# Side-chain swaps in a nanobody against a Plakobranchidae reverse transcriptase

The target was a reverse transcriptase from Plakobranchidae, possibly a single domain of it.

Target sequence: MPDYLSRLDNKYNWKIHPNLFRYLDNIWGPHTMDRFACMNSAQCARYNSLFFDPTTSGVDAFSQTDWRNENNFVNAPFRLLSRVLNKLDQYQALATIIAPMFRAHAFFLKLINRSIAPPIRLPKARDFCLPMSNTLPEPLRNPKWKFYAWRVCGRRNCCPADGH

Starting nanobody, numbered sequentially along the chain: QVQLQESGGGLVQAGGSLRLSCAASGSIFSSLPVGWYRQAPGKLRELVAAIDSDGETNYADSVKGRFTISRDNAKNTVYLQMNSLKAEDTAVYYCNALYWPRGSFNFYWGQGTQVTVSS

Co-folded model of the target and the binder:
């Protein structure tokens, strides 16, 4: 397998602690689509994956047109978050996003402007990610970064508050 | 194990103030993120104020400038000072603490305290 494809799969294979996901479901759920997952890491019954697998609900989250119709859960590589926020704007869609409070990053200004609730501070990544291995993605290994769960709506003033 | 007890709710006239308390049993409460949530009949529970382990605070837009969350570590208590109360603040208020001992993640809710704001 080319090393590039293997690294992409590994980034989709980690997940947040199931009890943290259940907590987010309790306050902002039920979440209906896990946009960046695979068979082993999906935290919703329906999920999008990078490559085809037998139980995926669709390959490539950015090619999907159903974002408006879902309560989206987004645990994505942080380099993709600007694209995710643009997708939410395109479909006026509602999502929960796992992301750091990293003021210098390209996604941050839009993330703040699309937030519809106070962000929820998470513990250190080693405590909220299931320890699938000691090789967490680099942003998750940085002890200086503070992680949050963000409740966001594309084009903030157009989303229903309860997501139903 | 952490147990949370809310108090300080009641009936108050619009424009008035109340101070809610969330008292905890447990030696590590002072380091836990704590949030105040509210739920009005027929509505989803919403986070209105949070204080994290670093003491940083966040507020819902609907309460910003009127509500203040604070922590007294000596008393193992988190407070929600609610000023300039409006009828739309009527709800059951819950405190919540997130607790993640090594290898586990849990959350705890109190029983709730009713706040009723009369016009």

All structures and effects described here are predictions from a structural model, plausible but untested by experiment.

## Variant 1: P33Q and W100F

The model suggested that P33Q and W100F left affinity for the target much higher than before. In CDR1, Pro33 had only grazed target Arg121, whereas Gln33 hydrogen-bonded to its backbone, a plausible gain from an amide with some reach. In CDR3, Phe100 kept the tryptophan's packing on target Pro123 but gave up Asp127. Binder Trp109 gained a hydrogen bond to target Asn26, while binder Asp54 lost its salt bridges. The pair became the working design.

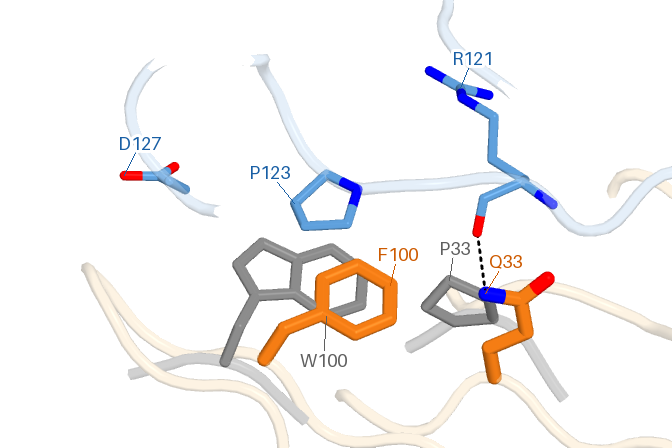
P33Q and W100F beside target Arg121, Pro123 and Asp127, with old side chains gray, new ones orange and target residues blue. Each close-up shows one of several predicted models, with close polar atoms joined by dashes; the text follows the consensus of the predictions, so the two can differ.

## Variant 2: L98D and F107Y

Carrying L98D and F107Y, the binder was predicted to bind far more weakly than the working design. Both sites in CDR3 had packed on Tyr23, in a target helix. Asp98 left that ring and only brushed target Arg121, while Tyr107 kept it but traded Arg22 for Asn19 and Leu20. The whole pose shifted. A carboxylate was probably a poor substitute for leucine against an aromatic face, and neither swap was kept.

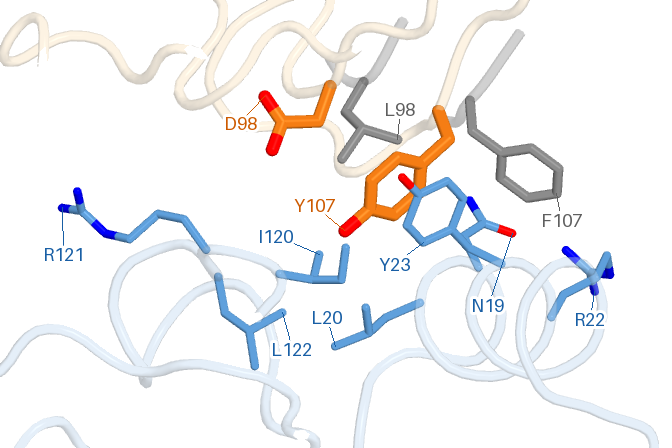
L98D and F107Y with target Asn19, Leu20, Arg22, Tyr23 and Arg121.

## Variant 3: S104Y and F105Y

S104Y and F105Y, neighbors in CDR3, strongly disfavored binding in the prediction. Ser104 had been marginal, and Tyr104 found no stable partner. Tyr105 gained a hydrogen bond to the backbone of target Asp127 and packing on Phe128, but lost the phenylalanine's contacts with Leu20 and Tyr23. The new polar contact may have drawn the ring off a hydrophobic surface that suited it better. The working design stood.

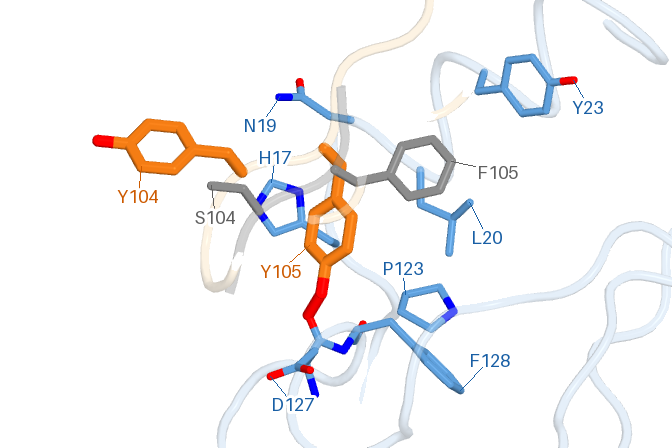
S104Y and F105Y with target Leu20, Tyr23, Asp127 and Phe128.

## Variant 4: D52A and G103Y

The modeled complex suggested that D52A and G103Y tightened binding. Neither position made more than glancing contact, before or after. The visible gains lay nearby: binder Gln33 packed on target Arg121, Asp54 recovered its salt bridge to that arginine, and Glu56 hydrogen-bonded to target Tyr148. Removing a crowded carboxylate from CDR2 may have let its neighbors settle, though the tyrosine in CDR3 could also have contributed. Both swaps entered the working design.

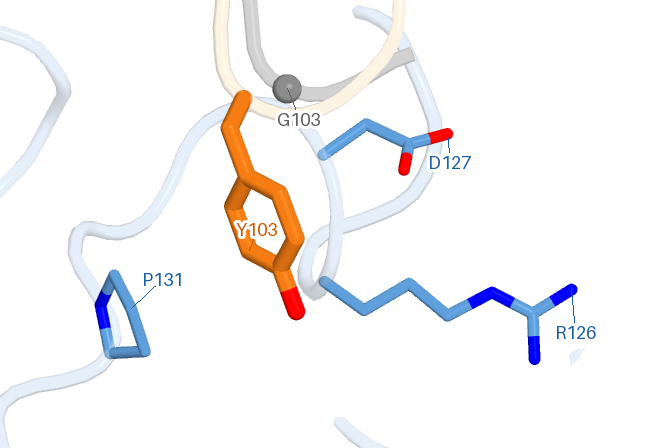
G103Y near target Arg126, Asp127 and Pro131.

## Variant 5: F100W and Y103F

Our model suggested that F100W and Y103F scarcely affected recognition of the target. Trp100 packed on target Pro123 as phenylalanine had, and Phe103 found target Met132 with no evident net benefit. Either ring seemed to serve at position 100, hinting that Gln33 had mattered more in the first variant. The working design was unchanged.

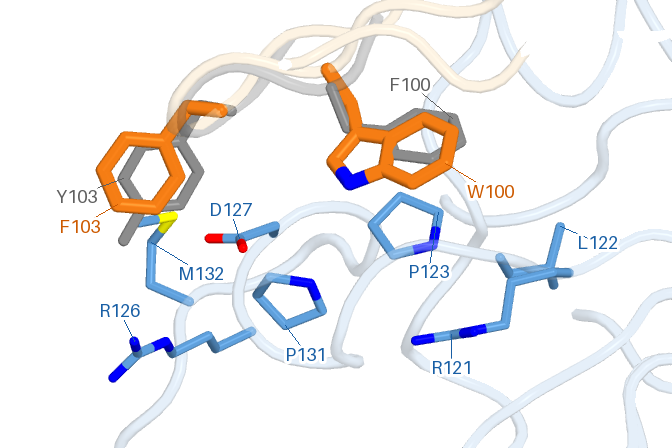
F100W and Y103F with target Pro123, Arg126, Asp127 and Met132.

## Variant 6: I28S and Q33D

The model suggested that I28S and Q33D, both in CDR1, left affinity much lower than before. Position 28 had no lasting target contact with either residue. Asp33 lost the glutamine's packing on target Arg121 and the hydrogen bond to its backbone. Although oppositely charged to arginine, aspartate is shorter than glutamine and has no amide to donate a hydrogen bond, which probably explained the loss. Both swaps were dropped.

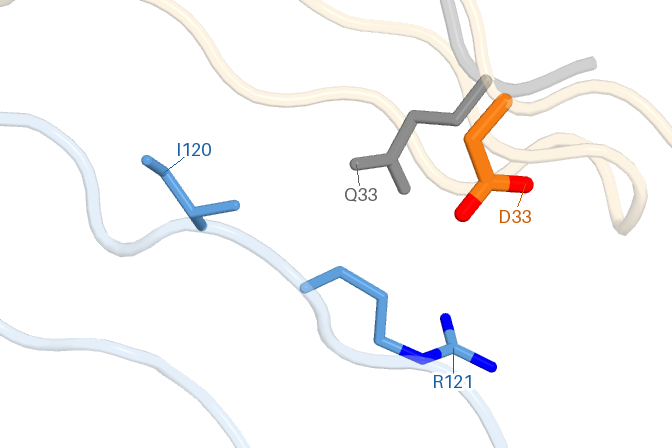
Q33D beside target Ile120 and Arg121.

## Variant 7: F100Y and F105V

With F100Y and F105V, the binder was essentially unchanged in predicted binding. Tyr100 kept target Pro123, added Leu122 and hydrogen-bonded to the backbone of Arg121. Val105 lost target Tyr23 but still packed on His17, Asn19 and Leu20, and its main chain still bonded to Asn19. A smaller hydrophobe thus appeared adequate at 105, unless a gain at 100 masked its cost. The pair was not adopted.

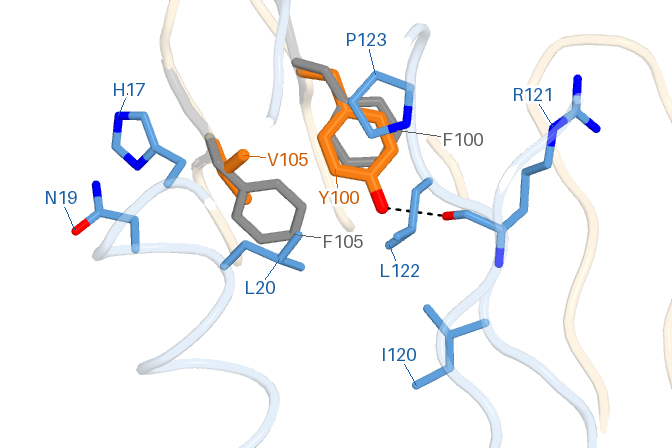
F100Y and F105V with target His17, Asn19, Leu20, Arg121, Leu122 and Pro123.

## Variant 8: Y103T and F107W

Y103T and F107W in CDR3 had a roughly neutral influence on computed binding. Thr103 was as peripheral as the tyrosine, only skimming target His17. Trp107 preserved the packing on target Arg22 and Tyr23 and extended to Asn19. This helical face evidently had room for a larger ring, with little to gain from it, and the working design stayed.

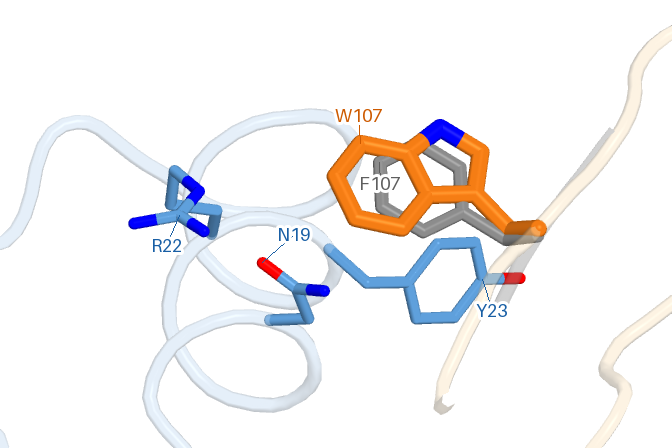
F107W against target Asn19, Arg22 and Tyr23.

## Variant 9: Q33F and D54Y

The modeled complex suggested that Q33F and D54Y greatly loosened binding. Both original residues had held target Arg121, Gln33 by packing and a backbone hydrogen bond, Asp54 by a salt bridge. The variant could not be placed reliably, so its contacts were unknown. Replacing both polar partners with bulky rings plausibly undid that anchor, and the swaps were discarded.

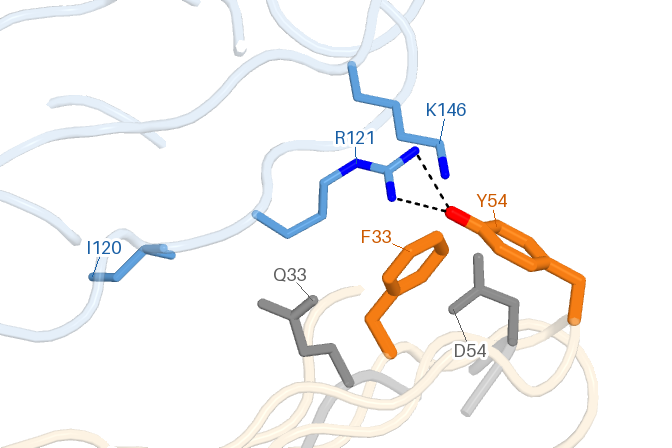
Q33F and D54Y with target Ile120, Arg121 and Lys146.

## Variant 10: Y103E

Our model suggested that Y103E enhanced recognition of the target. Tyr103 had only skimmed target His17, Arg126 and Asp127, and Glu103 made no persistent contact at all. Its neighbor, binder Arg102, however, now formed backbone hydrogen bonds with target His17 and Asp127 and packed on the latter. The benefit therefore looked indirect, perhaps through a better-seated CDR3 loop. Glu103 joined the working design.

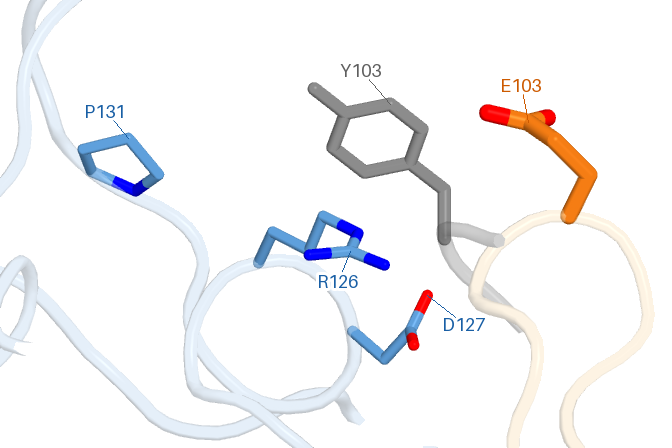
Y103E near target Arg126, Asp127 and Pro131.

## Variant 11: L98F and N106T

The model suggested that L98F and N106T left affinity far below that of the working design. Phe98 kept the leucine's contact with target Tyr23 and added Leu20, while position 106 remained marginal. Farther off, binder Asn58 lost its hold on target Pro118 and Pro119, but that had also happened in neutral variants. The contacts did not explain so large a drop, and neither swap was retained.

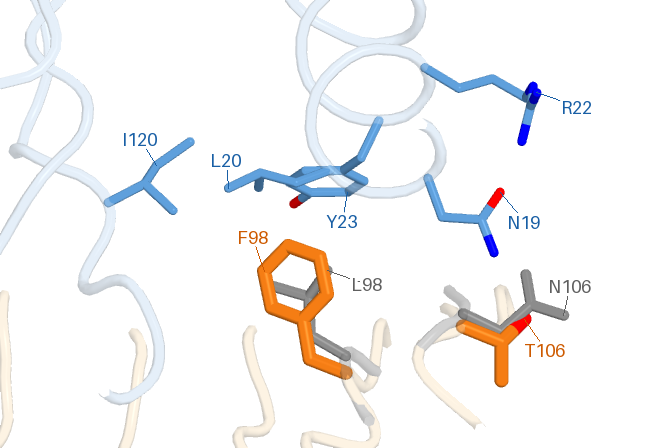
L98F and N106T with target Asn19, Leu20, Arg22 and Tyr23.

## Variant 12: Y59G and F107P

Carrying Y59G and F107P, the binder was impaired in predicted binding. Position 59 in CDR2 only grazed target Pro118 either way. Phe107 had spanned target Arg22, Tyr23 and Asn26, whereas proline reached only Tyr23, and binder Trp109 lost its hydrogen bond to Asn26. Thinner coverage of the helix was a likely cause, although glycine might also have destabilized CDR2. The pair was set aside.

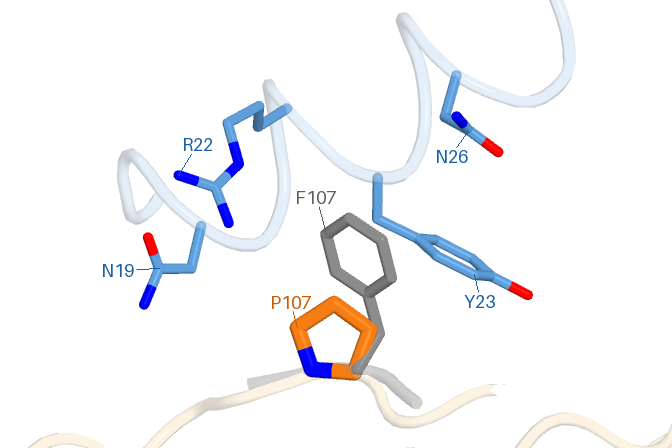
F107P against target Arg22, Tyr23 and Asn26.

## Variant 13: N96Y and F105E

N96Y and F105E within CDR3 heavily disfavored binding in the model, which found no dependable arrangement for the complex. Asn96 had hydrogen-bonded to target Tyr23, and Phe105 had packed on target His17, Asn19 and Leu20. Bulk in place of a small polar partner, or charge against a leucine, could each have been responsible. The working design was kept.

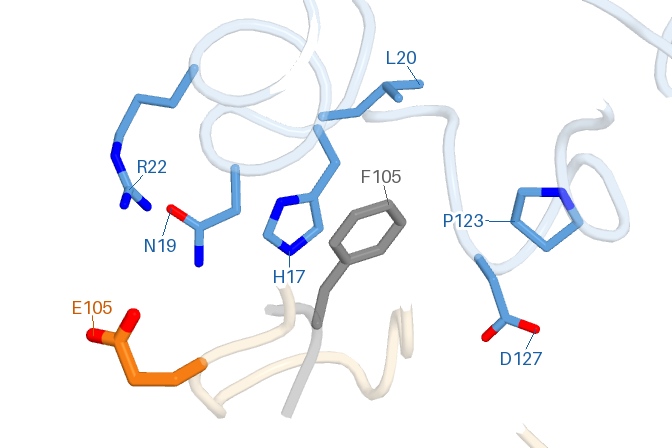
F105E near target His17, Asn19 and Leu20, with the variant laid onto the earlier design's pose.

## Variant 14: L98Y and F100N

The modeled complex suggested that L98Y and F100N loosened binding sharply. Tyr98 still packed on target Tyr23 and added a hydrogen bond to the backbone of Arg121. Asn100, though, abandoned target Leu122 and Pro123, and binder Gln33 and Glu56 stopped packing on Arg121. A small amide probably could not cover the nonpolar patch that each aromatic ring at 100 had reached. Neither swap went forward.

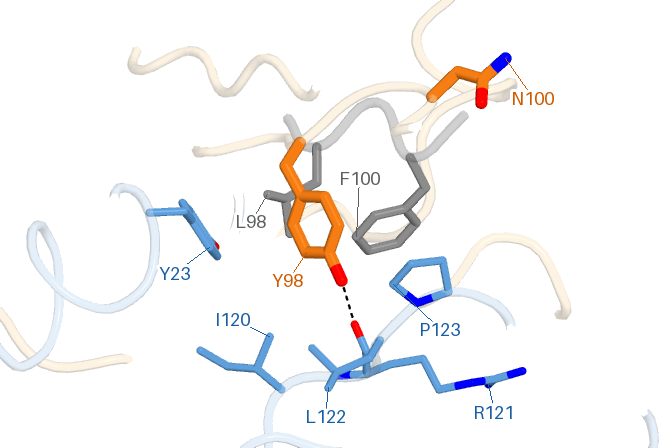
L98Y and F100N with target Tyr23, Arg121, Leu122 and Pro123.

## Variant 15: N106H

Our model suggested that N106H hindered recognition of the target. Asn106 had made only fleeting contact with target Arg22, and histidine made none that lasted. Yet binder Arg102 lost its contacts with target His17 and Asp127, the same ones that had arrived with Glu103. Position 106 seemed to act through the shape of CDR3, and asparagine was retained.

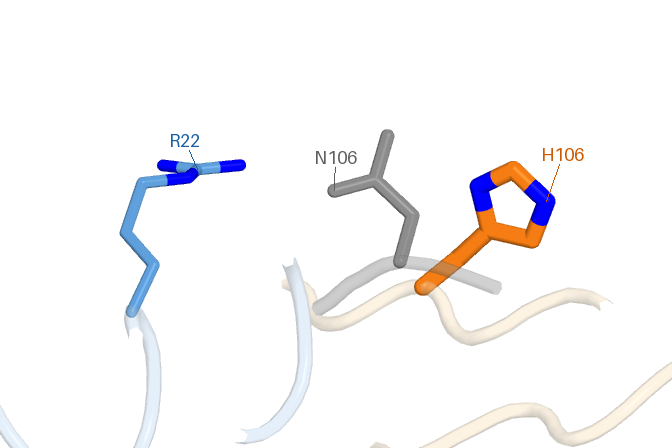
N106H near target Arg22.

## Variant 16: E56S and F107I

The model suggested that E56S and F107I left affinity much lower than before, and it gave no trustworthy pose. Glu56 in CDR2 had formed salt bridges with target Arg121 and Lys146 and a hydrogen bond with Tyr148. Serine lacked that charge and reach, while isoleucine lacked the broad face that Phe107 had laid on the target helix. Both sides of the interface were probably weakened, and the swaps were rejected.

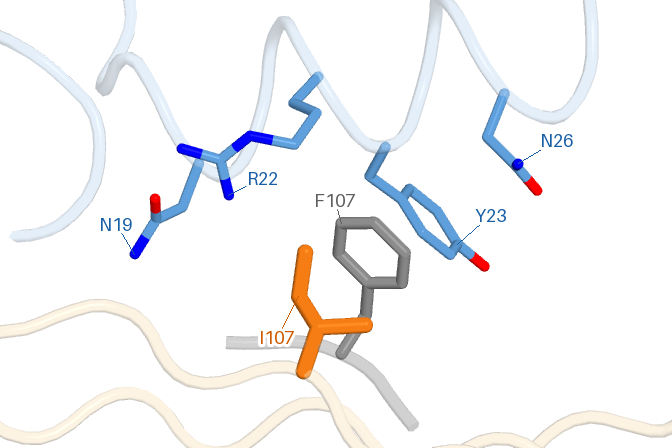
F107I with target Arg22, Tyr23 and Asn26.

## Variant 17: Q33Y and N96Y

Bearing Q33Y and N96Y, the binder was severely impaired in predicted binding. Tyr33 reproduced the glutamine's contacts with target Arg121. Tyr96 packed on target Tyr23 but lost the asparagine's hydrogen bond, and binder Phe107 came away from target Asn26. Suspicion fell mainly on position 96, as in variant 13, although crowding at 33 could not be excluded. The working design remained.

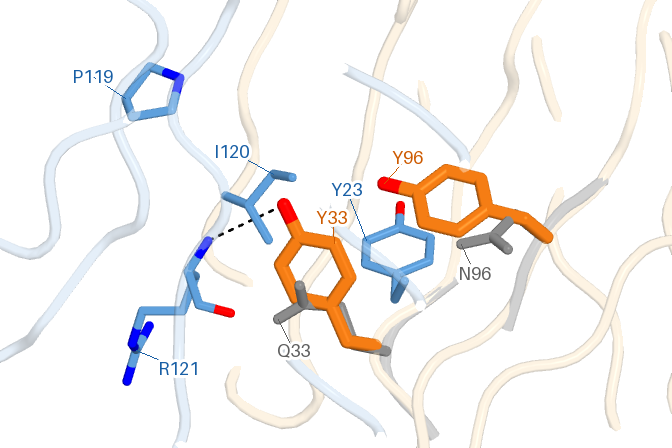
Q33Y and N96Y with target Tyr23 and Arg121.

## Variant 18: E56D

E56D in CDR2 had little influence on predicted binding. The shorter Asp56 kept the salt bridge to target Arg121 but no longer reached Lys146 or Tyr148. Those outer contacts appeared dispensable as long as the charge pairing with the arginine survived. Glu56 stayed in place.

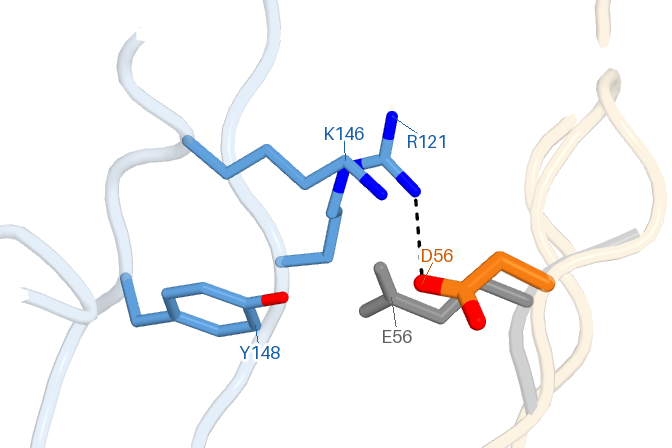
E56D with target Arg121, Lys146 and Tyr148.

## The best design and what the target favors

The best design was variant 10, which differed from the start by P33Q, D52A, W100F and G103E. It was predicted to bind far better than the starting nanobody, with a confidently modeled interface.

Final sequence: QVQLQESGGGLVQAGGSLRLSCAASGSIFSSLQVGWYRQAPGKLRELVAAIASDGETNYADSVKGRFTISRDNAKNTVYLQMNSLKAEDTAVYYCNALYFPRESFNFYWGQGTQVTVSS

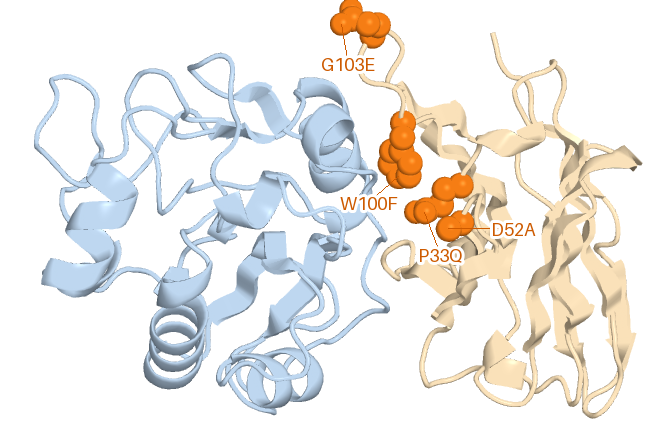
The final complex, with the target pale blue, the binder pale orange and side chains that differ from the start as orange spheres.

The predictions favored a binder that gripped two neighboring surfaces, though paired swaps left most individual preferences as inferences. On the target loop around Arg121, they favored glutamine at binder position 33 to meet the backbone, and acidic side chains at 54 and 56 to meet the charge. Either glutamate or aspartate served at 56, and no acid was needed at 52. Position 100 suited an aromatic ring over target Pro123.

On the helix around target Tyr23, they favored a small hydrogen-bonding asparagine at binder position 96, leucine at 98, phenylalanine or valine at 105, and phenylalanine or tryptophan at 107. Framework Tyr37 and Trp109, never varied, completed that face. Glu103 and Asn106 were preferred despite having little or no contact, apparently because they helped seat binder Arg102.

The predictions argued against stripping polar partners from target Arg121, putting charge at binder positions 98 or 105, adding bulk at 96 or 98, and removing the rings at 100 or 107. Extra contacts alone were no guide, since several variants gained them and were still predicted to bind much more weakly.